Student: The target is a zinc-binding protein from Bacteroidia: MEAKLSGCDKKSVKVVFACSGTADVGELSDLVARKLQKKMKVQMKCLASVGAGVPEMIDSIRGAKILVIDGCSKDCGKLILCKNEISDFTHLRLTELGYTKGATLADAHNVDAVYEVASALL

The starting binder is a nanobody: QVQLVESGGGLVQAGGSLRLSCAVSGRTSNIFLSGWFRQAPGKEREFVATIIGRRGLKLYADSVKGRFTISRDTAKNMVFLQMNSLKIEDTALYYCAVSTTVDPRGLFRPEGYDYWGQGTQVTVSS

Co-folded model of the target and the binder:
């Protein structure tokens, strides 16, 4: 029985935010988020819009399944969401996966590895 | 330097529940990765679940998502696997594994884990 075919089903919207900081791990987080959007039904949304408190952005992610990817322990993405009273999200910090700020290539190999982790979190 | 002992396996009917425990001893302060793998007869050891880092980020194999929950008790150096809605396909020898290093490429693979227990058998009957 395909219960989801019985009417207008609401689906959890899947959203990813990446810290687009200046560090190499920030570049890696950004590229992973872009890959998530290209390869999965995941919407990469503008973290700056959340930081600015744009009401349409805040409303659009309410109730969504959210992944926030930060490159390092500064956790800028996490803090931005928290300051805007959004606390229900999964947080991935790349340095906890063994990447080192200042010594991390944002190449296809590392993007693929982090993508595998990030996709499993969604 | 690190020893792991699994317990809690046994025989359970399909749809039932079982909780596995893993006692971790030795130099546990450097452990950042704790996980469970399983091996069915004639198959390769496969990833089940893992907990990463001090904040305890949890990852699951697709086949067990929503049914299994990994957890740990850092004060007691224990890692747990709560298995609900068990299926015949879950029958396997379950291994606890830990690592002092984290490599994202190895999180879902046995090669990413340095220390292993002997395993505890889980048998799911129809």
């Amino acid at each position: 029985m395909e219960a989801k075919l019985s009417g207008c089903d609401k689906k959890s919207v899947k959203v990813v935010f990446a810290c687009s900081g200046t560090a190499d791990v920030g570049e890696l987080s950004d590229l992973v988020a872009r890959k998530l959007q290209k390869k999965m039904k995941v919407q990469m949304k503008c973290l700056a819009s959340v930081g600015a408190g744009v009401p349409e952005m805040i409303d659009s992610i309410r109730g969504a399944k959210i992944l926030v990817i930060d490159g390092c322990s500064k956790d800028c993405g996490k803090l931005i969401l928290c300051k805007n009273e959004i606390s229900d999200f999964t947080h991935l910090r790349l340095t906890e996966l063994g990447y080192t700020k200042g010594a991390t290539l944002a190449d296809a190999h590392n993007v693929d590895a982090v993508y595998e982790v990030a996709s499993a979190l969604l | 330097q690190v020893q792991l002992v699994e317990s809690g396996g046994g025989l359970v009917q399909a749809g039932g529940s079982l909780r596995l425990s893993c006692a971790v001893s030795g130099r546990t302060s450097n452990i950042f990765l704790s996980g469970w793998f399983r091996q069915a007869p004639g198959k390769e050891r496969e990833f089940v679940a893992t907990i990463i880092g001090r904040r305890g980020l949890k990852l699951y194999a697709d086949s067990v998502k929503g049914r299994f929950t990994i957890s740990r008790d850092t004060a007691k150096n224990m890692v747990f696997l709560q298995m609900n809605s068990l299926k015949i396909e879950d029958t396997a020898l379950y291994y606890c594994a830990v690592s002092t290093t984290v490599d994202p490429r190895g999180l879902f693979r046995p090669e990413g884990y340095d220390y292993w227990g002997q395993g505890t058998q889980v048998t799911v009957s129809s």

Where do they meet?

Tutor: The target offers a strand, H91 to R93, and helical residues including K78, E96, L97, H109, V117, A120 and L121. The binder reaches them mainly through its CDR2 and CDR3 loops. Numbering is sequential along each chain, not by antibody convention. Every structure and outcome here comes from computation, with nothing measured in an assay. Each mutant is built on and compared with the reference, the best design so far.

Student: What about R to T at position 55 with L to W at position 57, in CDR2?

Tutor: Predicted binding is weaker, so the start remains the reference. There, R55 hydrogen-bonds to target H91 and pairs with E96, although close to positive K78 and R93. Binder L57 rests against target L121. The mutant has no reliable pose to explain the loss.

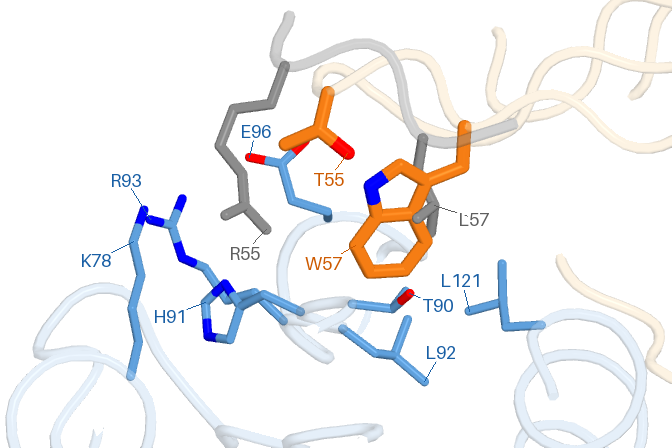
R to T at position 55 and L to W at position 57, with old side chains gray, new ones orange, and target residues including H91 and L121 blue. Here and below, any dashes link polar atoms that lie close in one sampled model; the description keeps to bonds found in a majority of the models.

Student: And R to E at position 55 alone?

Tutor: Predicted affinity increases greatly, and this becomes the reference. Glutamate forms salt bridges with target K78 and R93 and still hydrogen-bonds to H91. Binder positions 54 and 55 also gain backbone hydrogen bonds to target E96. Turning repulsion into attraction apparently outweighs sitting near the target's acidic D75 and E96.

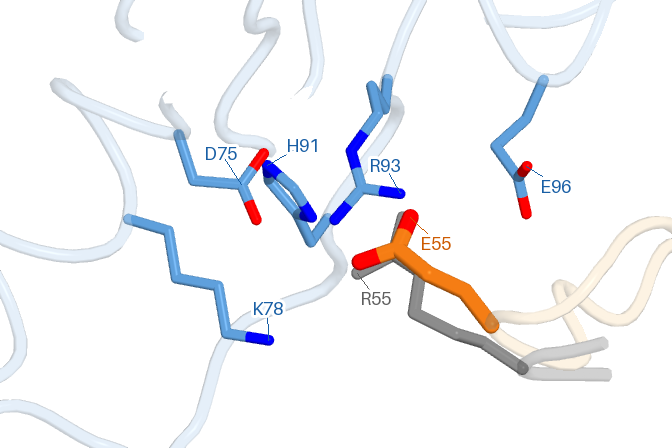
R to E at position 55, by target K78, H91 and R93.

Student: E to Y at position 55, with V to W at position 102 in CDR3?

Tutor: Predicted affinity is far lower. Tyrosine cannot keep the salt bridges, and tryptophan is much larger than the valine lying against target L97. Either could matter, but the mutant's placement is uncertain.

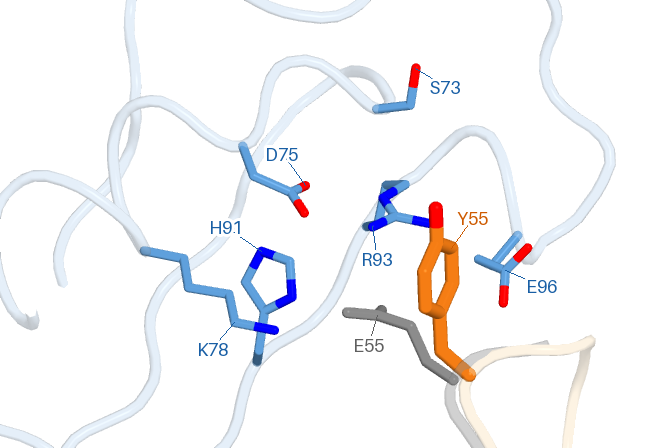
E to Y at position 55, overlaid on the reference pose near target K78 and R93.

Student: G to K at position 53, with E to W at position 55?

Tutor: Predicted binding is much weaker. Binder G53 only grazes target E96, and no dependable pose shows where lysine goes. The edits remove a negative charge and add a positive one, which may suit target K78 and R93 poorly.

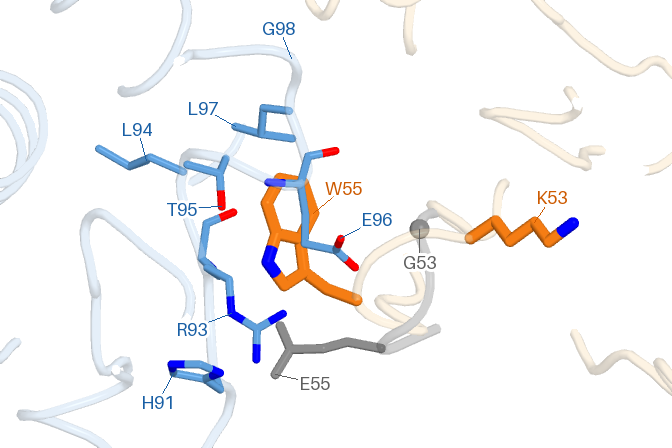
G to K at position 53 and E to W at position 55, overlaid on the reference pose near target R93 and E96.

Student: In CDR3, P to T at position 104 with L to F at position 107?

Tutor: Predicted affinity decreases sharply. Proline fits against target L97, Y99 and A113, whereas threonine just brushes L97. Phenylalanine keeps leucine's contact with target V117 and reaches L97, as binder F32 now does. However, binder V102 and R105 lose packing, and E55 loses its hydrogen bond to target H91, suggesting a disturbance beyond the edited positions.

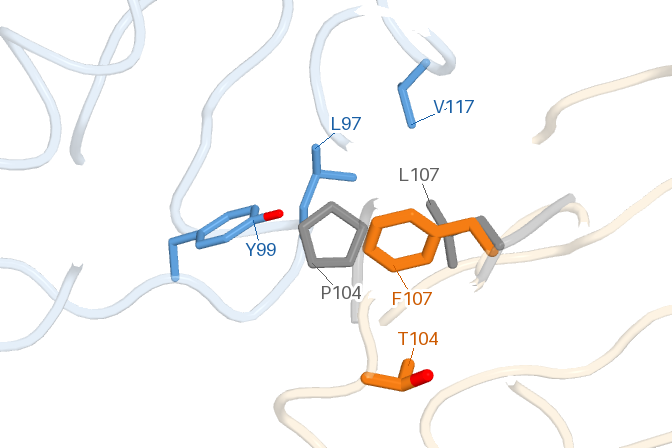
P to T at position 104 and L to F at position 107, by target L97, Y99 and V117, with the old binder overlaid on the new pose.

Student: E to Y at position 55, now with R to H at position 105?

Tutor: Predicted affinity is lower, and the binder sits differently. Y55 lies against target H109, D112, A113 and E116, away from glutamate's partners. In CDR3, R105 hydrogen-bonds to target H109 and touches A113, but histidine finds no lasting contact. Losing both anchors may explain the move.

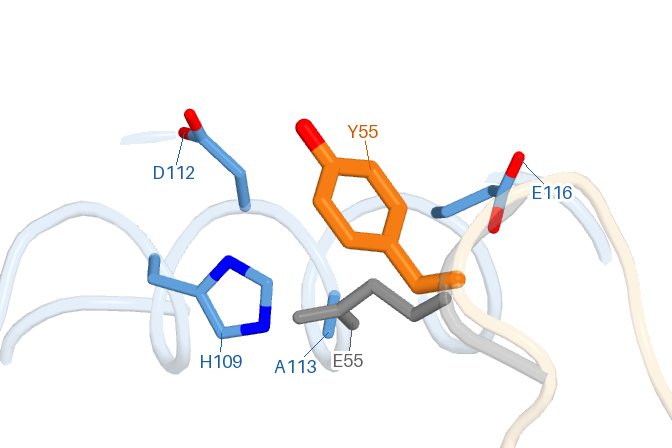
E to Y at position 55, by target H109 and E116, with the old binder overlaid on the new pose.

Student: F to P at position 32 in CDR1, with F to E at position 108 in CDR3?

Tutor: Predicted binding is far weaker. F32 leans on target E96, and binder F108 covers target E116, V117 and A120. Neither replacement holds a contact. Glutamate seems ill suited to a nonpolar patch with an acidic edge, though proline could also contribute.

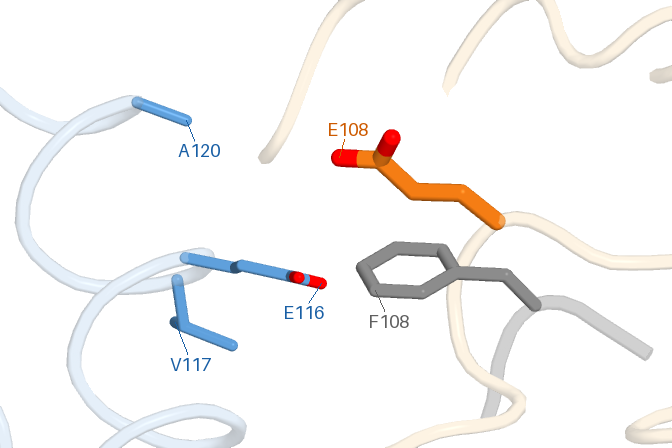
F to E at position 108, by target E116, V117 and A120.

Student: What about F to W at position 108?

Tutor: Predicted affinity is essentially unchanged, so the reference keeps phenylalanine. Tryptophan covers the same target residues, suggesting that either aromatic ring serves.

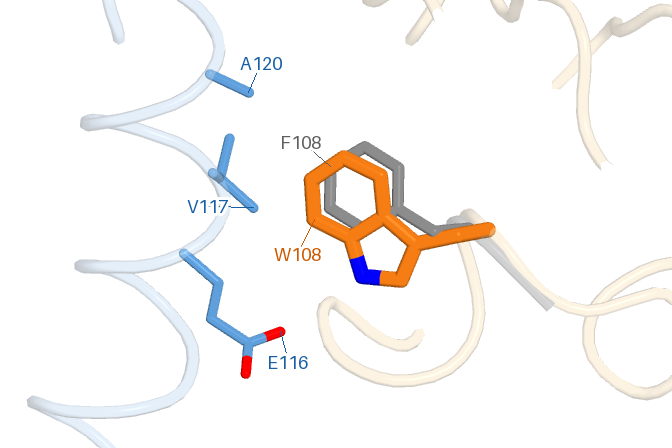
F to W at position 108, by target E116, V117 and A120.

Student: G to R at position 53, with R to W at position 105?

Tutor: Predicted affinity decreases greatly. The edits add bulk near target E96 and replace the arginine that holds target H109. Without a trustworthy pose or separate edits, the cause stays open.

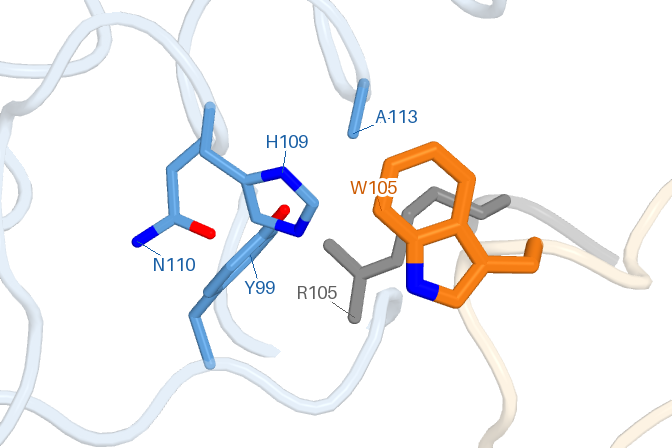
R to W at position 105, overlaid on the reference pose near target H109 and A113.

Student: L to W at position 107 alone?

Tutor: This makes predicted binding much weaker. Leucine sits against target V117, and tryptophan may be too large for that space, though its placement is unresolved.

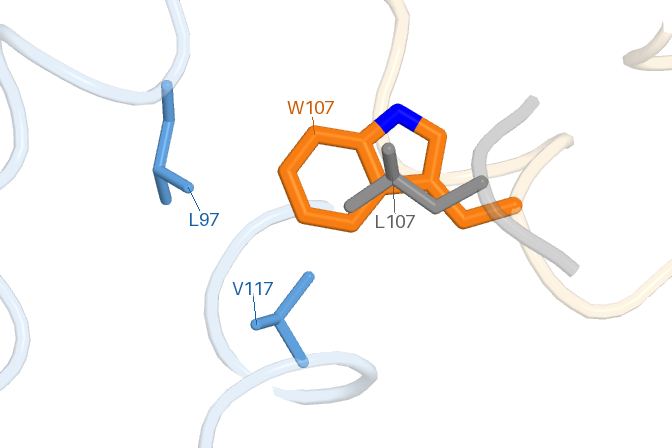
L to W at position 107, by target L97 and V117.

Student: In CDR2, R to H at position 54 with L to T at position 57?

Tutor: Predicted binding is stronger, and both edits join E55 in the reference. Histidine retains the backbone hydrogen bond to target E96. Threonine still touches target L121 and adds a hydrogen bond to the backbone of H91, which leucine's side chain cannot make. That bond may help, as may the reduced positive charge, but neither edit is tested alone.

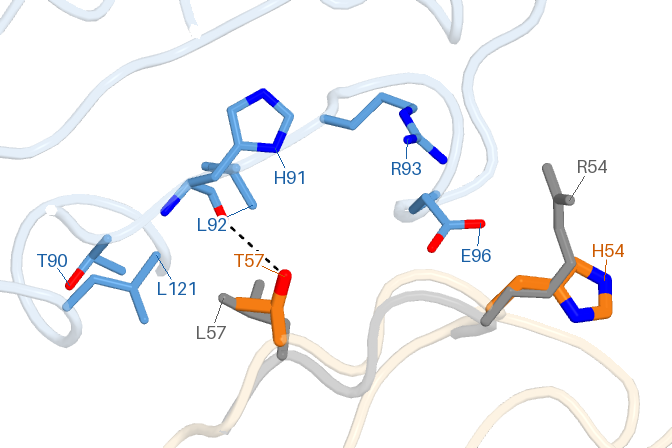
R to H at position 54 and L to T at position 57, by target H91, E96 and L121.

Student: L to W at position 59, also in CDR2?

Tutor: Predicted affinity is much lower. Leucine nestles against target V117, A120 and L121, while the mutant cannot be placed with confidence. Perhaps the larger ring does not fit among its present neighbours.

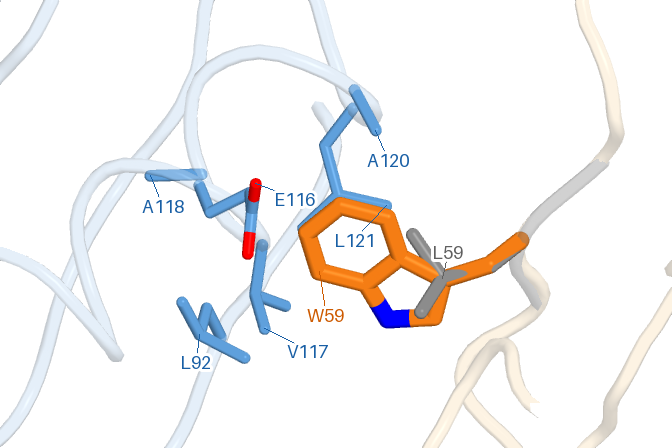
L to W at position 59, overlaid on the reference pose near target V117, A120 and L121.

Student: I to Y at position 52, with E to M at position 55?

Tutor: Predicted affinity decreases. Tyrosine keeps isoleucine's contact with target L97 and adds E96. Methionine lies along target H91, R93 and E96 without glutamate's salt bridges or hydrogen bonds, and binder T57 loses its bond to target H91. Packing seems a poor substitute for those polar contacts.

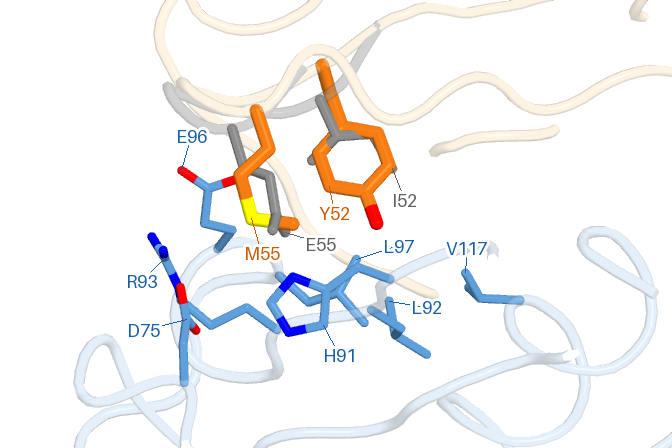
I to Y at position 52 and E to M at position 55, by target H91, R93 and L97.

Student: I to L at position 52, with L to W at position 59?

Tutor: Predicted affinity is higher, making this the reference. W59 keeps leucine's contacts, reaches target L92 and hydrogen-bonds to the backbone of V117. L52 touches target E96 as well as L97. Binder P104 and L107 gain packing, while F32 loses its contact with target E96. Since the same tryptophan alone sharply lowers predicted affinity, leucine's different branching at position 52 may let the ring settle in.

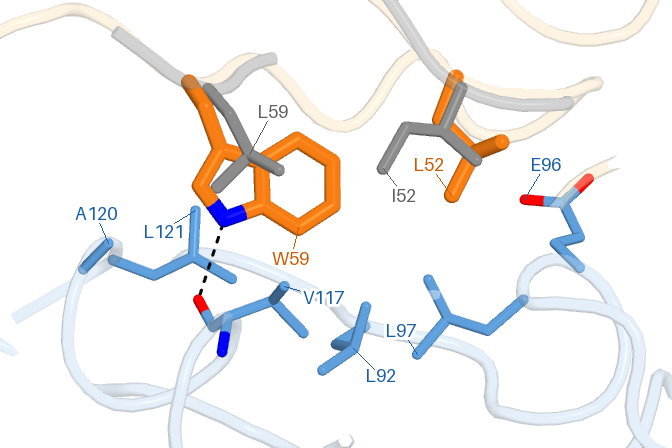
I to L at position 52 and L to W at position 59, by target L92, L97 and V117.

Student: E to R at position 55, with V to P at position 102?

Tutor: Predicted binding is far weaker, with no reliable pose. Arginine would restore the repulsion with target K78 and R93, and proline may reshape CDR3 where valine meets target L97.

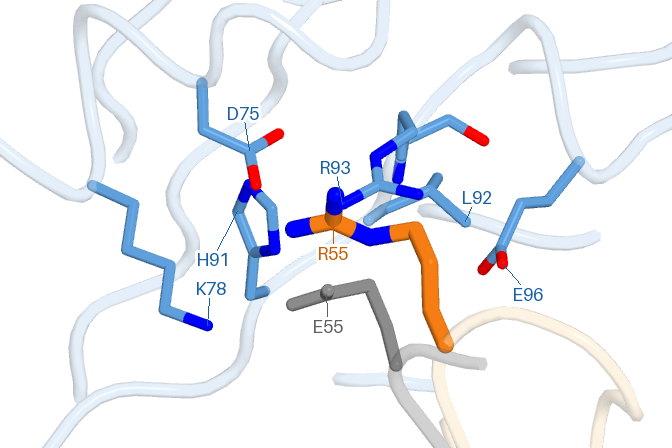
E to R at position 55, overlaid on the reference pose near target K78 and R93.

Student: Which design is best overall?

Tutor: The one carrying L52, H54, E55, T57 and W59. Its interface is confidently modelled, and its predicted affinity is far higher than the start's: QVQLVESGGGLVQAGGSLRLSCAVSGRTSNIFLSGWFRQAPGKEREFVATILGHEGTKWYADSVKGRFTISRDTAKNMVFLQMNSLKIEDTALYYCAVSTTVDPRGLFRPEGYDYWGQGTQVTVSS

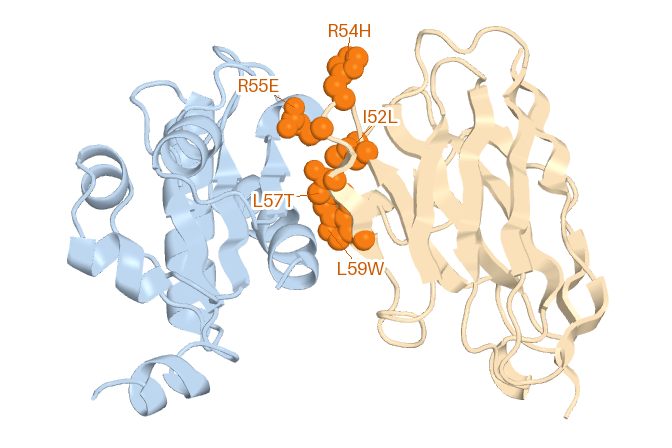
The whole final complex, with the target pale blue, the binder pale orange and side chains that differ from the start as orange spheres.

Student: So what does this target want from a binder?

Tutor: Most clearly, the predictions favor glutamate at binder position 55, facing target K78 and R93. They also favor two pairs of edits. One combines H54 with a small hydrogen-bonding threonine at 57, beside the target strand. The other combines L52 with tryptophan at 59, over target L92, V117, A120 and L121.

In CDR3, they favor keeping compact, nonpolar V102, P104 and L107 around target L97 and V117, arginine at 105 against target H109, and an aromatic ring at 108. The evidence for positions 102, 104 and 105 comes only from paired edits. They disfavor giving up the negative charge at 55, tryptophan at 107, and tryptophan at 59 while position 52 remains isoleucine.